# Edits to a minibinder against the PH domain of human alsin

Target, the alsin PH domain: GKMTDSLRKPERRLLCESSNRALSLQHAGRFSVNWFILFNDALVHAQFSTHHVFPLATLWAEPLSEEAGGVNGLKITTPEEQFTLISSTPQEKTKWLRAISQAVDQA

Starting minibinder: QEIYFFKENMSFDEKKKLMLRIFEKILNEGRPKAVKFEAKGYTLTFIFEDGRVTIIVLAKNMSEEEVQFFKNASEAMFELLQ

Structure prediction before any mutation:
Amino acid sequence: GKMTDSLRKPERRLLCESSNRALSLQHAGRFSVNWFILFNDALVHAQFSTHHVFPLATLWAEPLSEEAGGVNGLKITTPEEQFTLISSTPQEKTKWLRAISQAVDQA
Amino acid sequence: QEIYFFKENMSFDEKKKLMLRIFEKILNEGRPKAVKFEAKGYTLTFIFEDGRVTIIVLAKNMSEEEVQFFKNASEAMFELLQ
């Protein structure tokens, strides 16, 4: 093996991104801007003043129940933090949960 | 050298889609060694090891919040590619 990861890495692919407020943070105002960009090996979260890159190798996602007034929630857990995303529709929740879970399994 | 322009009539979502297209191209071109933001010219520049650059010119009518958003997104992409 080599001392660095200078060998060719697997090709990174864009899988999906949040648009038209398909996802938001649970505790953020509904007009806040959050851009989630899912690659096969990382989840990127961009805001107006900050950003975070979450490697999928140490990330997991799980659905939350809709019991709290129809909230379409999924919980993201990483070693440093956990947070809840709220989808705009149940279809967006299903799409994002499936995409993240599949990418995590393959990471 | 490649240069991309955000036009003044683009919506926020259209700007995001253009930025994603640029990011996909950068993913396929290799690992940039630096990203710079020049606020006076409203430009983001990805600089590659071989001296190639990709320049993104932001529209002058963008709010400071939108400019910071695309600066942050470009820095996130740079971090991802390291």
């Amino acid at each position: 093996g080599k001392m660095t990861d200078s060998l060719r890495k697997p090709e990174r692919r864009l899988l999906c991104e949040s648009s038209n407020r398909a996802l938001s943070l649970q505790h953020a105002g509904r007009f806040s801007v959050n851009w989630f960009i899912l690659f096969n090996d990382a989840l990127v979260h961009a805001q107006f003043s900050t950003h975070h890159v979450f490697p999928l190798a140490t990330l997991w996602a799980e659905p939350l129940s809709e019991e709290a007034g129809g909230v379409n929630g999924l919980k993201i857990t990483t070693p440093e933090e956990q947070f809840t995303l709220i989808s705009s529709t149940p279809q967006e929740k299903t799409k994002w949960l499936r995409a993240i879970s599949q990418a995590v399994d393959q990471a | 050298q490649e240069i991309y322009f955000f036009k003044e009539n683009m919506s926020f979502d259209e700007k995001k889609k253009l930025m994603l297209r640029i990011f996909e191209k950068i993913l396929n071109e290799g690992r940039p060694k630096a990203v710079k933001f020049e606020a006076k010219g409203y430009t983001l520049t990805f600089i590659f090891e071989d001296g190639r650059v990709t320049i993104i010119v932001l529209a002058k009518n963008m709010s400071e919040e939108e400019v910071q958003f695309f600066k942050n997104a470009s820095e996130a992409m740079f971090e991802l590619l390291q």

All structures here, and every gain, loss or lack of change, are computational estimates rather than measurements.

## 1. Binder positions 17 and 80

Changing lysine 17 to arginine and leucine 80 to histidine was strongly disfavored by the calculation. Lys17, in the first helix, had only grazed target Glu17 and Ser19. Leu80, in the second, had rested against target Arg12 and Phe39, with a backbone hydrogen bond to Arg12. The mutant could not be placed reliably on the target. A polar ring may suit Phe39 less well than leucine, though either edit could have been responsible. The starting design remained the template.

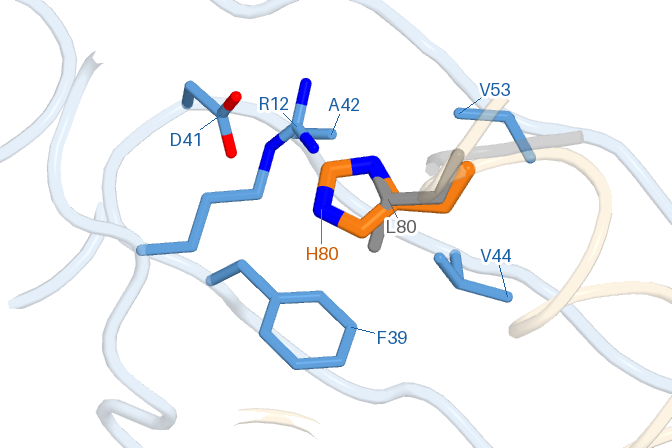
Leucine 80 to histidine near target Arg12 and Phe39, with the old side chain gray, the new one orange and target residues blue. Each close-up shows one of several predicted models, with close polar atoms joined by dashes; some don't hold up in repeat predictions, and the text doesn't count them.

## 2. Binder positions 75 and 76

Glutamate 75 to arginine with alanine 76 to glycine ranked far worse and was dropped. Both second-helix residues had faced target His51, Ala76 closely and Glu75 marginally, and no dependable complex emerged without them. Glycine removes the contacting methyl group and tends to loosen a helix, but the charge reversal may also have mattered.

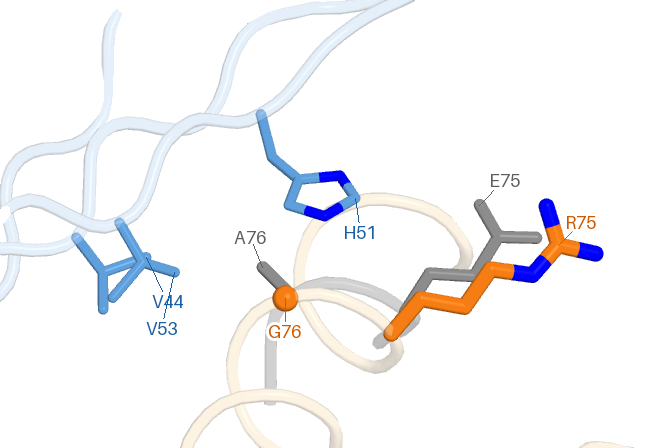
Glutamate 75 to arginine and alanine 76 to glycine, with target Val44, His51 and Val53.

## 3. Binder positions 28 and 80

The calculation heavily disfavored asparagine 28 to threonine combined with leucine 80 to histidine, so the template stood. Asn28, in a loop, had merely brushed target Glu11. The binding mode again became uncertain, and the recurrence of His80 cast suspicion on removing leucine from target Arg12 and Phe39.

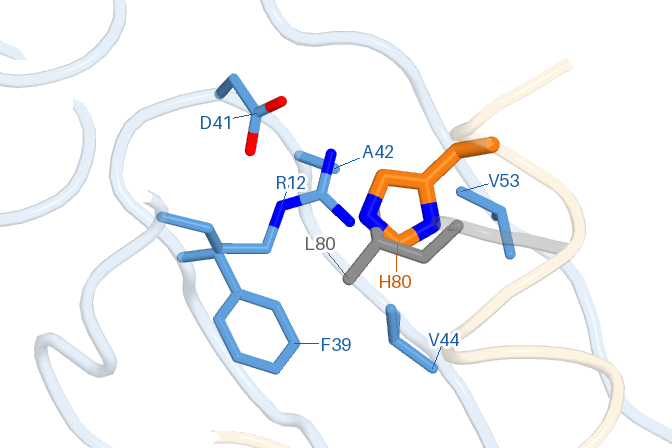
Leucine 80 to histidine among target Arg12, Phe39, Ala42 and Val44.

## 4. Binder positions 16 and 76

Lysine 16 to arginine and alanine 76 to leucine were together predicted to be very damaging, and neither was kept. Lys16, in the first helix, had lain against target Trp35. The mutant's position was unresolved. Arginine preserves the charge, whereas leucine adds considerable bulk opposite target His51, so crowding there was a plausible but unisolated cause.

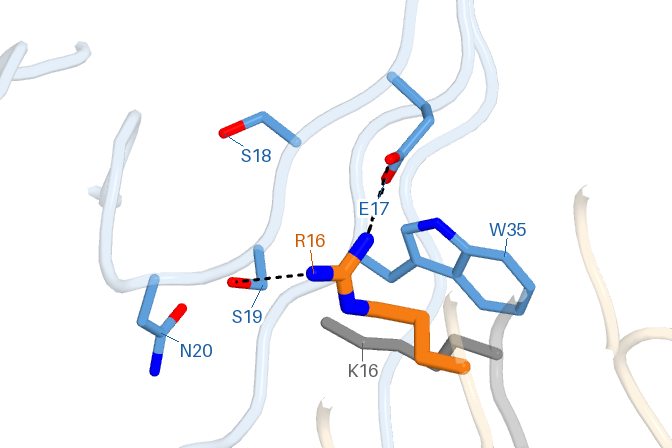
Lysine 16 to arginine beside target Glu17, Ser19 and Trp35.

## 5. Binder positions 16 and 81

The mutant carrying lysine 16 to tyrosine and leucine 81 to glutamine ranked much worse than the template and was discarded. It gave no trustworthy arrangement. A rigid ring might fit against target Trp35 less readily than lysine's flexible chain. Leu81, late in the second helix, had only skimmed target Arg12, but its replacement could not be cleared of blame.

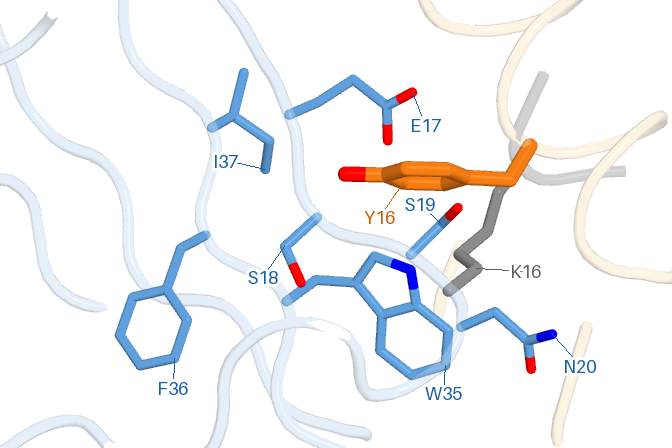
Lysine 16 to tyrosine near target Ser19, Trp35 and Ile37.

## 6. Binder positions 12 and 24

Phenylalanine 12 to valine, paired with glutamate 24 to arginine, was predicted to diminish binding sharply. These first-helix residues had covered target Val33 and Leu14, respectively, and the mutant could not be docked with confidence. Valine has less reach, while the new arginine may have been unwelcome near the target's own Arg12 and Arg13. The template was unchanged.

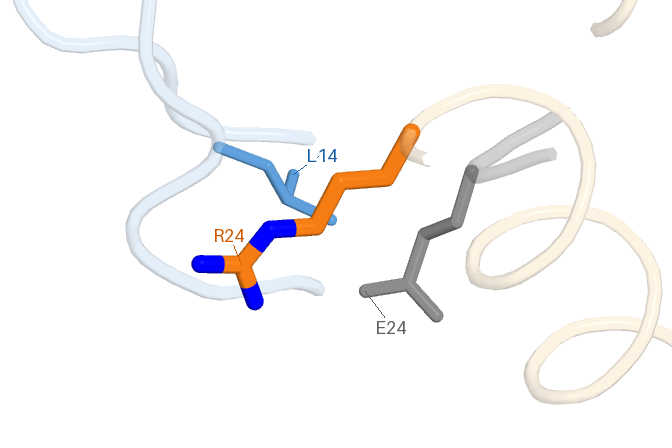
Glutamate 24 to arginine beside target Leu14.

## 7. Binder positions 16 and 53

Lysine 16 to methionine together with valine 53 to lysine was favored by the calculation, and this mutant became the template. Met16 preserved the contact with target Trp35 and added one with Ser19. Methionine is unbranched and flexible like lysine, but uncharged, which may suit that aromatic surface. Binder position 53, in a strand, made no lasting target contact before or after, although its share of the gain was not separated out.

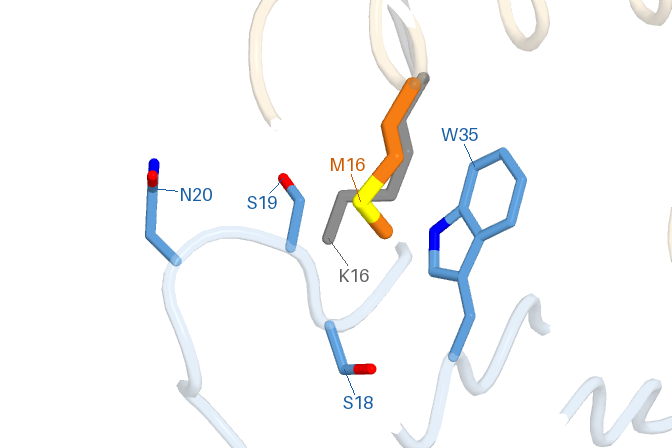
Lysine 16 to methionine with target Ser19, Asn20 and Trp35.

## 8. Binder position 16

On its own, methionine 16 to valine ranked far worse, so methionine stayed. The fit against target Ser19 and Trp35 gave way to an ill-defined complex. Hydrophobicity alone was apparently insufficient: valine is short and branches next to the backbone, which limits its reach and makes it a poorer helix former.

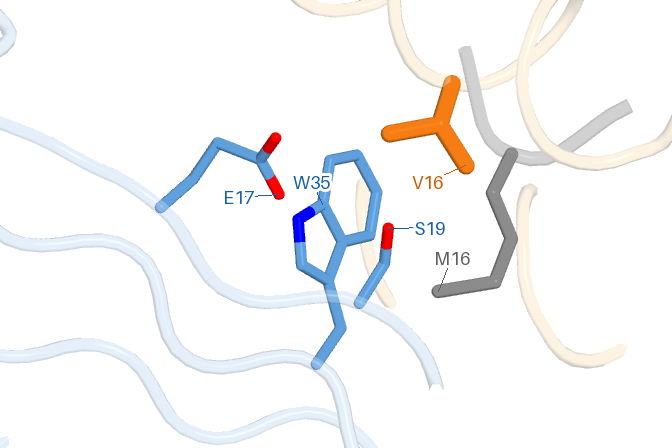
Methionine 16 to valine near target Glu17, Ser19 and Trp35.

## 9. Binder positions 12 and 27

Phenylalanine 12 to valine with leucine 27 to alanine was strongly disfavored and set aside. Val12 no longer reached target Val33. In the first helix, Leu27 had touched target Arg12, Arg13 and Phe39, whereas alanine retained only Arg12. Binder Asn28 gained a hydrogen bond to the Arg12 backbone, but binder Leu80 lost its own bond to that residue. Shrinking both side chains probably surrendered too much nonpolar contact.

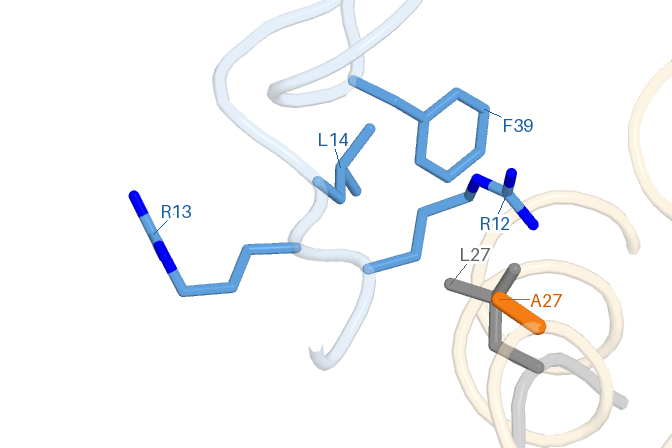
Leucine 27 to alanine with target Arg12, Arg13, Leu14 and Phe39.

## 10. Binder positions 27 and 80

A large loss of binding was predicted for leucine 27 to tyrosine plus leucine 80 to glutamate, and the template kept both leucines. They had shared target Arg12 and Phe39, and the mutant found no convincing placement. Glutamate could in principle pair with arginine, but it would bring charge against Phe39, and tyrosine may have crowded the same patch.

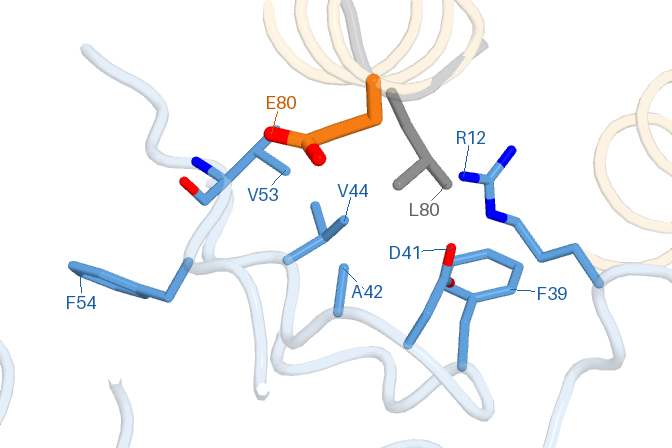
Leucine 80 to glutamate, with the mutant overlaid on the earlier design's pose, near target Arg12, Phe39 and Asp41.

## 11. Binder positions 76 and 80

Alanine 76 to isoleucine and leucine 80 to glutamine produced a mutant that ranked far below the template and was not retained. No reliable model of the complex resulted. It repeated two suspect features, bulk opposite target His51 and polarity against target Phe39, without distinguishing between them.

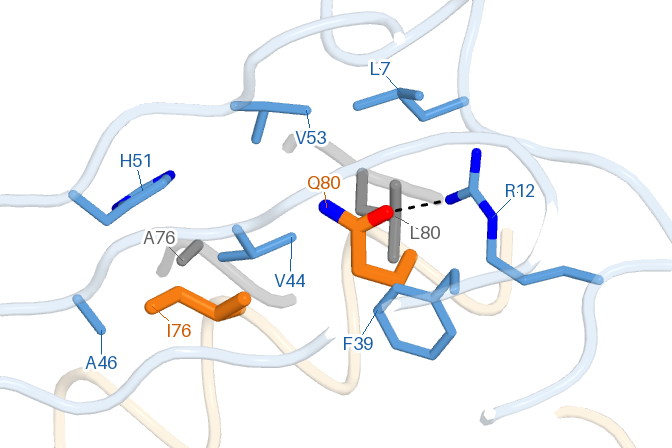
Alanine 76 to isoleucine and leucine 80 to glutamine, with target Arg12, Phe39, His51 and Val53.

## 12. Binder positions 16 and 69

Methionine 16 to tyrosine alongside phenylalanine 69 to tyrosine was predicted to be severely damaging, and the template held. Phe69, in the second helix, had nestled among target Val33, Trp35, Ala46, Gln47 and Phe48. The mutant's orientation was uncertain. A hydroxyl could be costly in that largely nonpolar site, but Tyr16 had already appeared in a poorly ranked mutant.

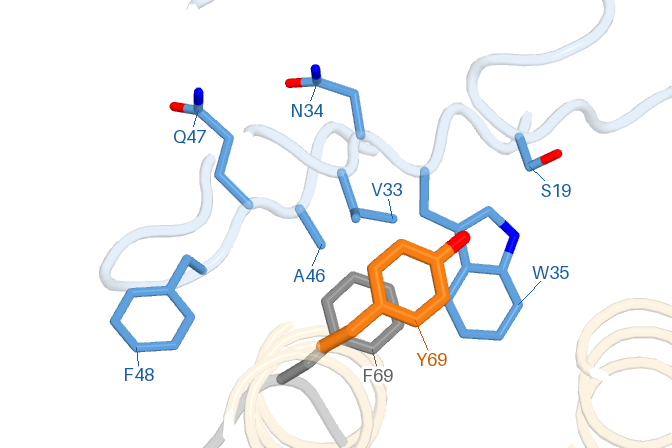
Phenylalanine 69 to tyrosine among target Val33, Trp35, Ala46, Gln47 and Phe48.

## 13. Binder position 59

Alanine 59 to proline was predicted to be advantageous and entered the template. Neither residue made a persistent target contact from this loop, so the interface did not explain the gain. Proline may have stiffened the loop in a useful conformation.

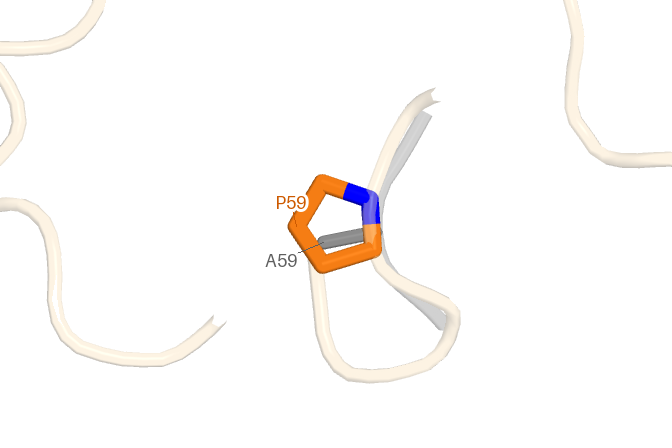
Alanine 59 to proline, with no target residue close enough to be drawn.

## 14. Binder position 17

Lysine 17 to arginine, this time alone, ranked worse and was not adopted. Lysine had lightly touched target Ser19 and Asn20. Arginine held no stable contact, and binder Asp13 also lost touch with Asn20. Since the charge was conserved, the broader guanidinium group may simply have fitted less well beside this target loop.

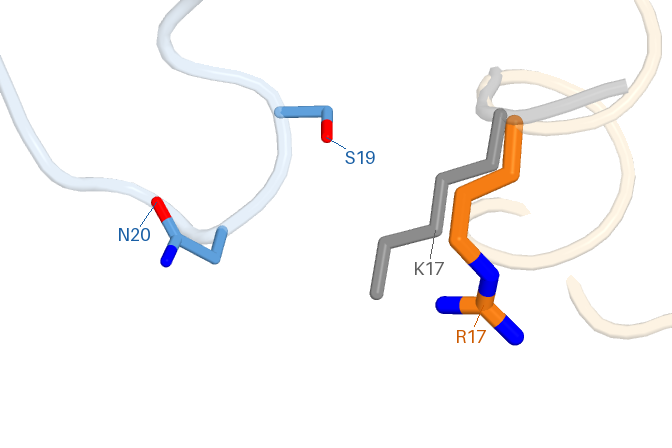
Lysine 17 to arginine near target Ser19 and Asn20.

## 15. Binder position 81

The calculation disfavored leucine 81 to asparagine, leaving the template as it was. Both residues only grazed target Arg12. Elsewhere, binder Met77 gained contact with target Val44, while binder Asp13 lost target Asn20. These shifts offered no clear explanation, though a polar residue here may have supported the helix less well than leucine.

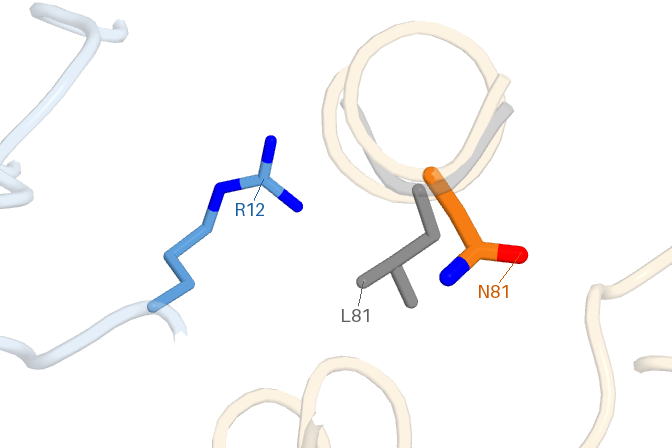
Leucine 81 to asparagine beside target Arg12.

## 16. Binder position 72

Asparagine 72 to valine was predicted to diminish binding greatly, and asparagine was kept. From the second helix, Asn72 had hydrogen-bonded to the backbone of target Gln47 and Thr50 and to His51, while also lying against the latter two. With valine, no credible complex was obtained. Its side chain cannot form hydrogen bonds, which probably left this target loop without an anchor.

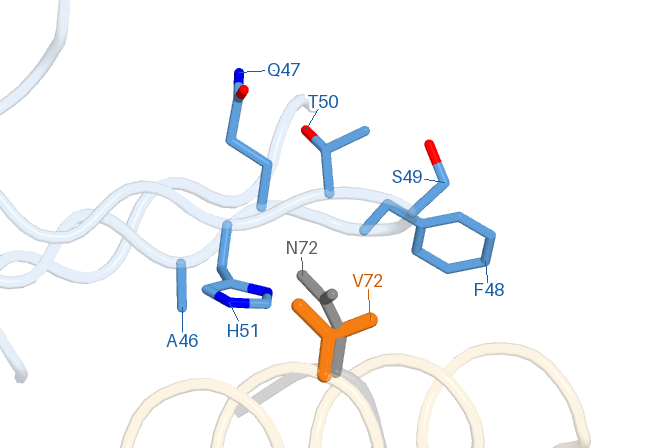
Asparagine 72 to valine with target Gln47, Thr50 and His51.

## 17. Binder positions 18 and 54

Leucine 18 to phenylalanine with threonine 54 to valine ranked better and became the template. Neither position, in the first helix and a strand respectively, engaged the target consistently before or after. Binder Lys17 nevertheless gained a salt bridge to target Glu17, while binder Met19 lost contact with target Trp35. Altered packing within the binder may have adjusted the helix, but neither edit could be credited alone.

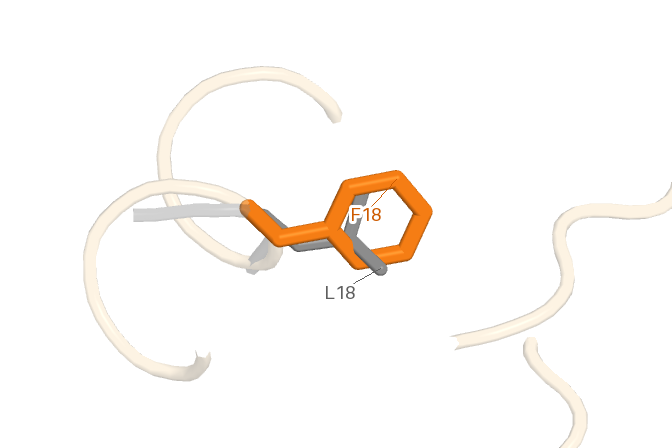
Leucine 18 to phenylalanine, with no target residue near enough to be drawn.

## The final design

Mutant 17 was the best overall: QEIYFFKENMSFDEKMKFMLRIFEKILNEGRPKAVKFEAKGYTLTFIFEDGRKVIIVLPKNMSEEEVQFFKNASEAMFELLQ

It ranked far better than the starting design and had a confidently predicted interface. It carried lysine 16 to methionine, leucine 18 to phenylalanine, valine 53 to lysine, threonine 54 to valine and alanine 59 to proline. Of these, only Met16 made steady contact with the target.

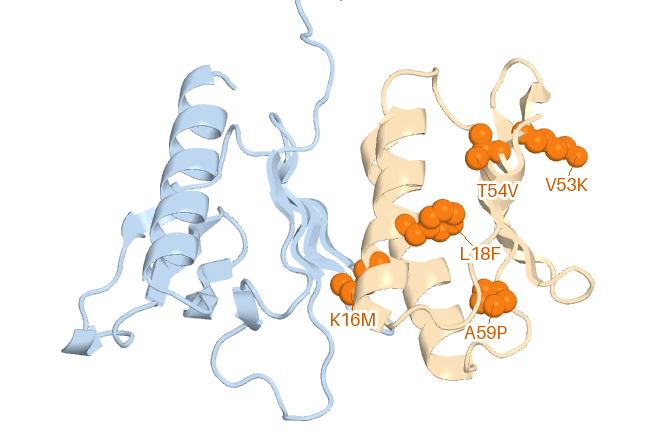
The final complex, with the target pale blue, the binder pale orange and side chains that differ from the start as orange spheres.

## What the predictions favored

The predictions favored two helices covering the target's nonpolar surface around Trp35 and Phe39. Binder Met16, Leu20, Phe23, Phe69 and Ala73 surrounded Trp35, while Leu27, Met77 and Leu80 covered Phe39, and Phe12 reached Val33. Position 16 did best with a long, flexible, uncharged side chain.

Polar binder residues secured the edges. Asn72 bonded to target Gln47, Thr50 and His51, and Glu79 to His51. Lys17 paired with target Glu17, Asp13 bonded to Asn20, and Asn28 and the Leu80 backbone held Arg12.

The clearest things to avoid, each tested alone, were valine at binder position 16 or 72 and, less severely, arginine at 17 or asparagine at 81. Paired edits also argued, less conclusively, for keeping alanine at 76, leucine at 27 and phenylalanine at 12 and 69, and against polar side chains at 80. Once those contacts were in place, the calculation favored some edits away from the interface, with proline in the loop at 59 the one isolated example.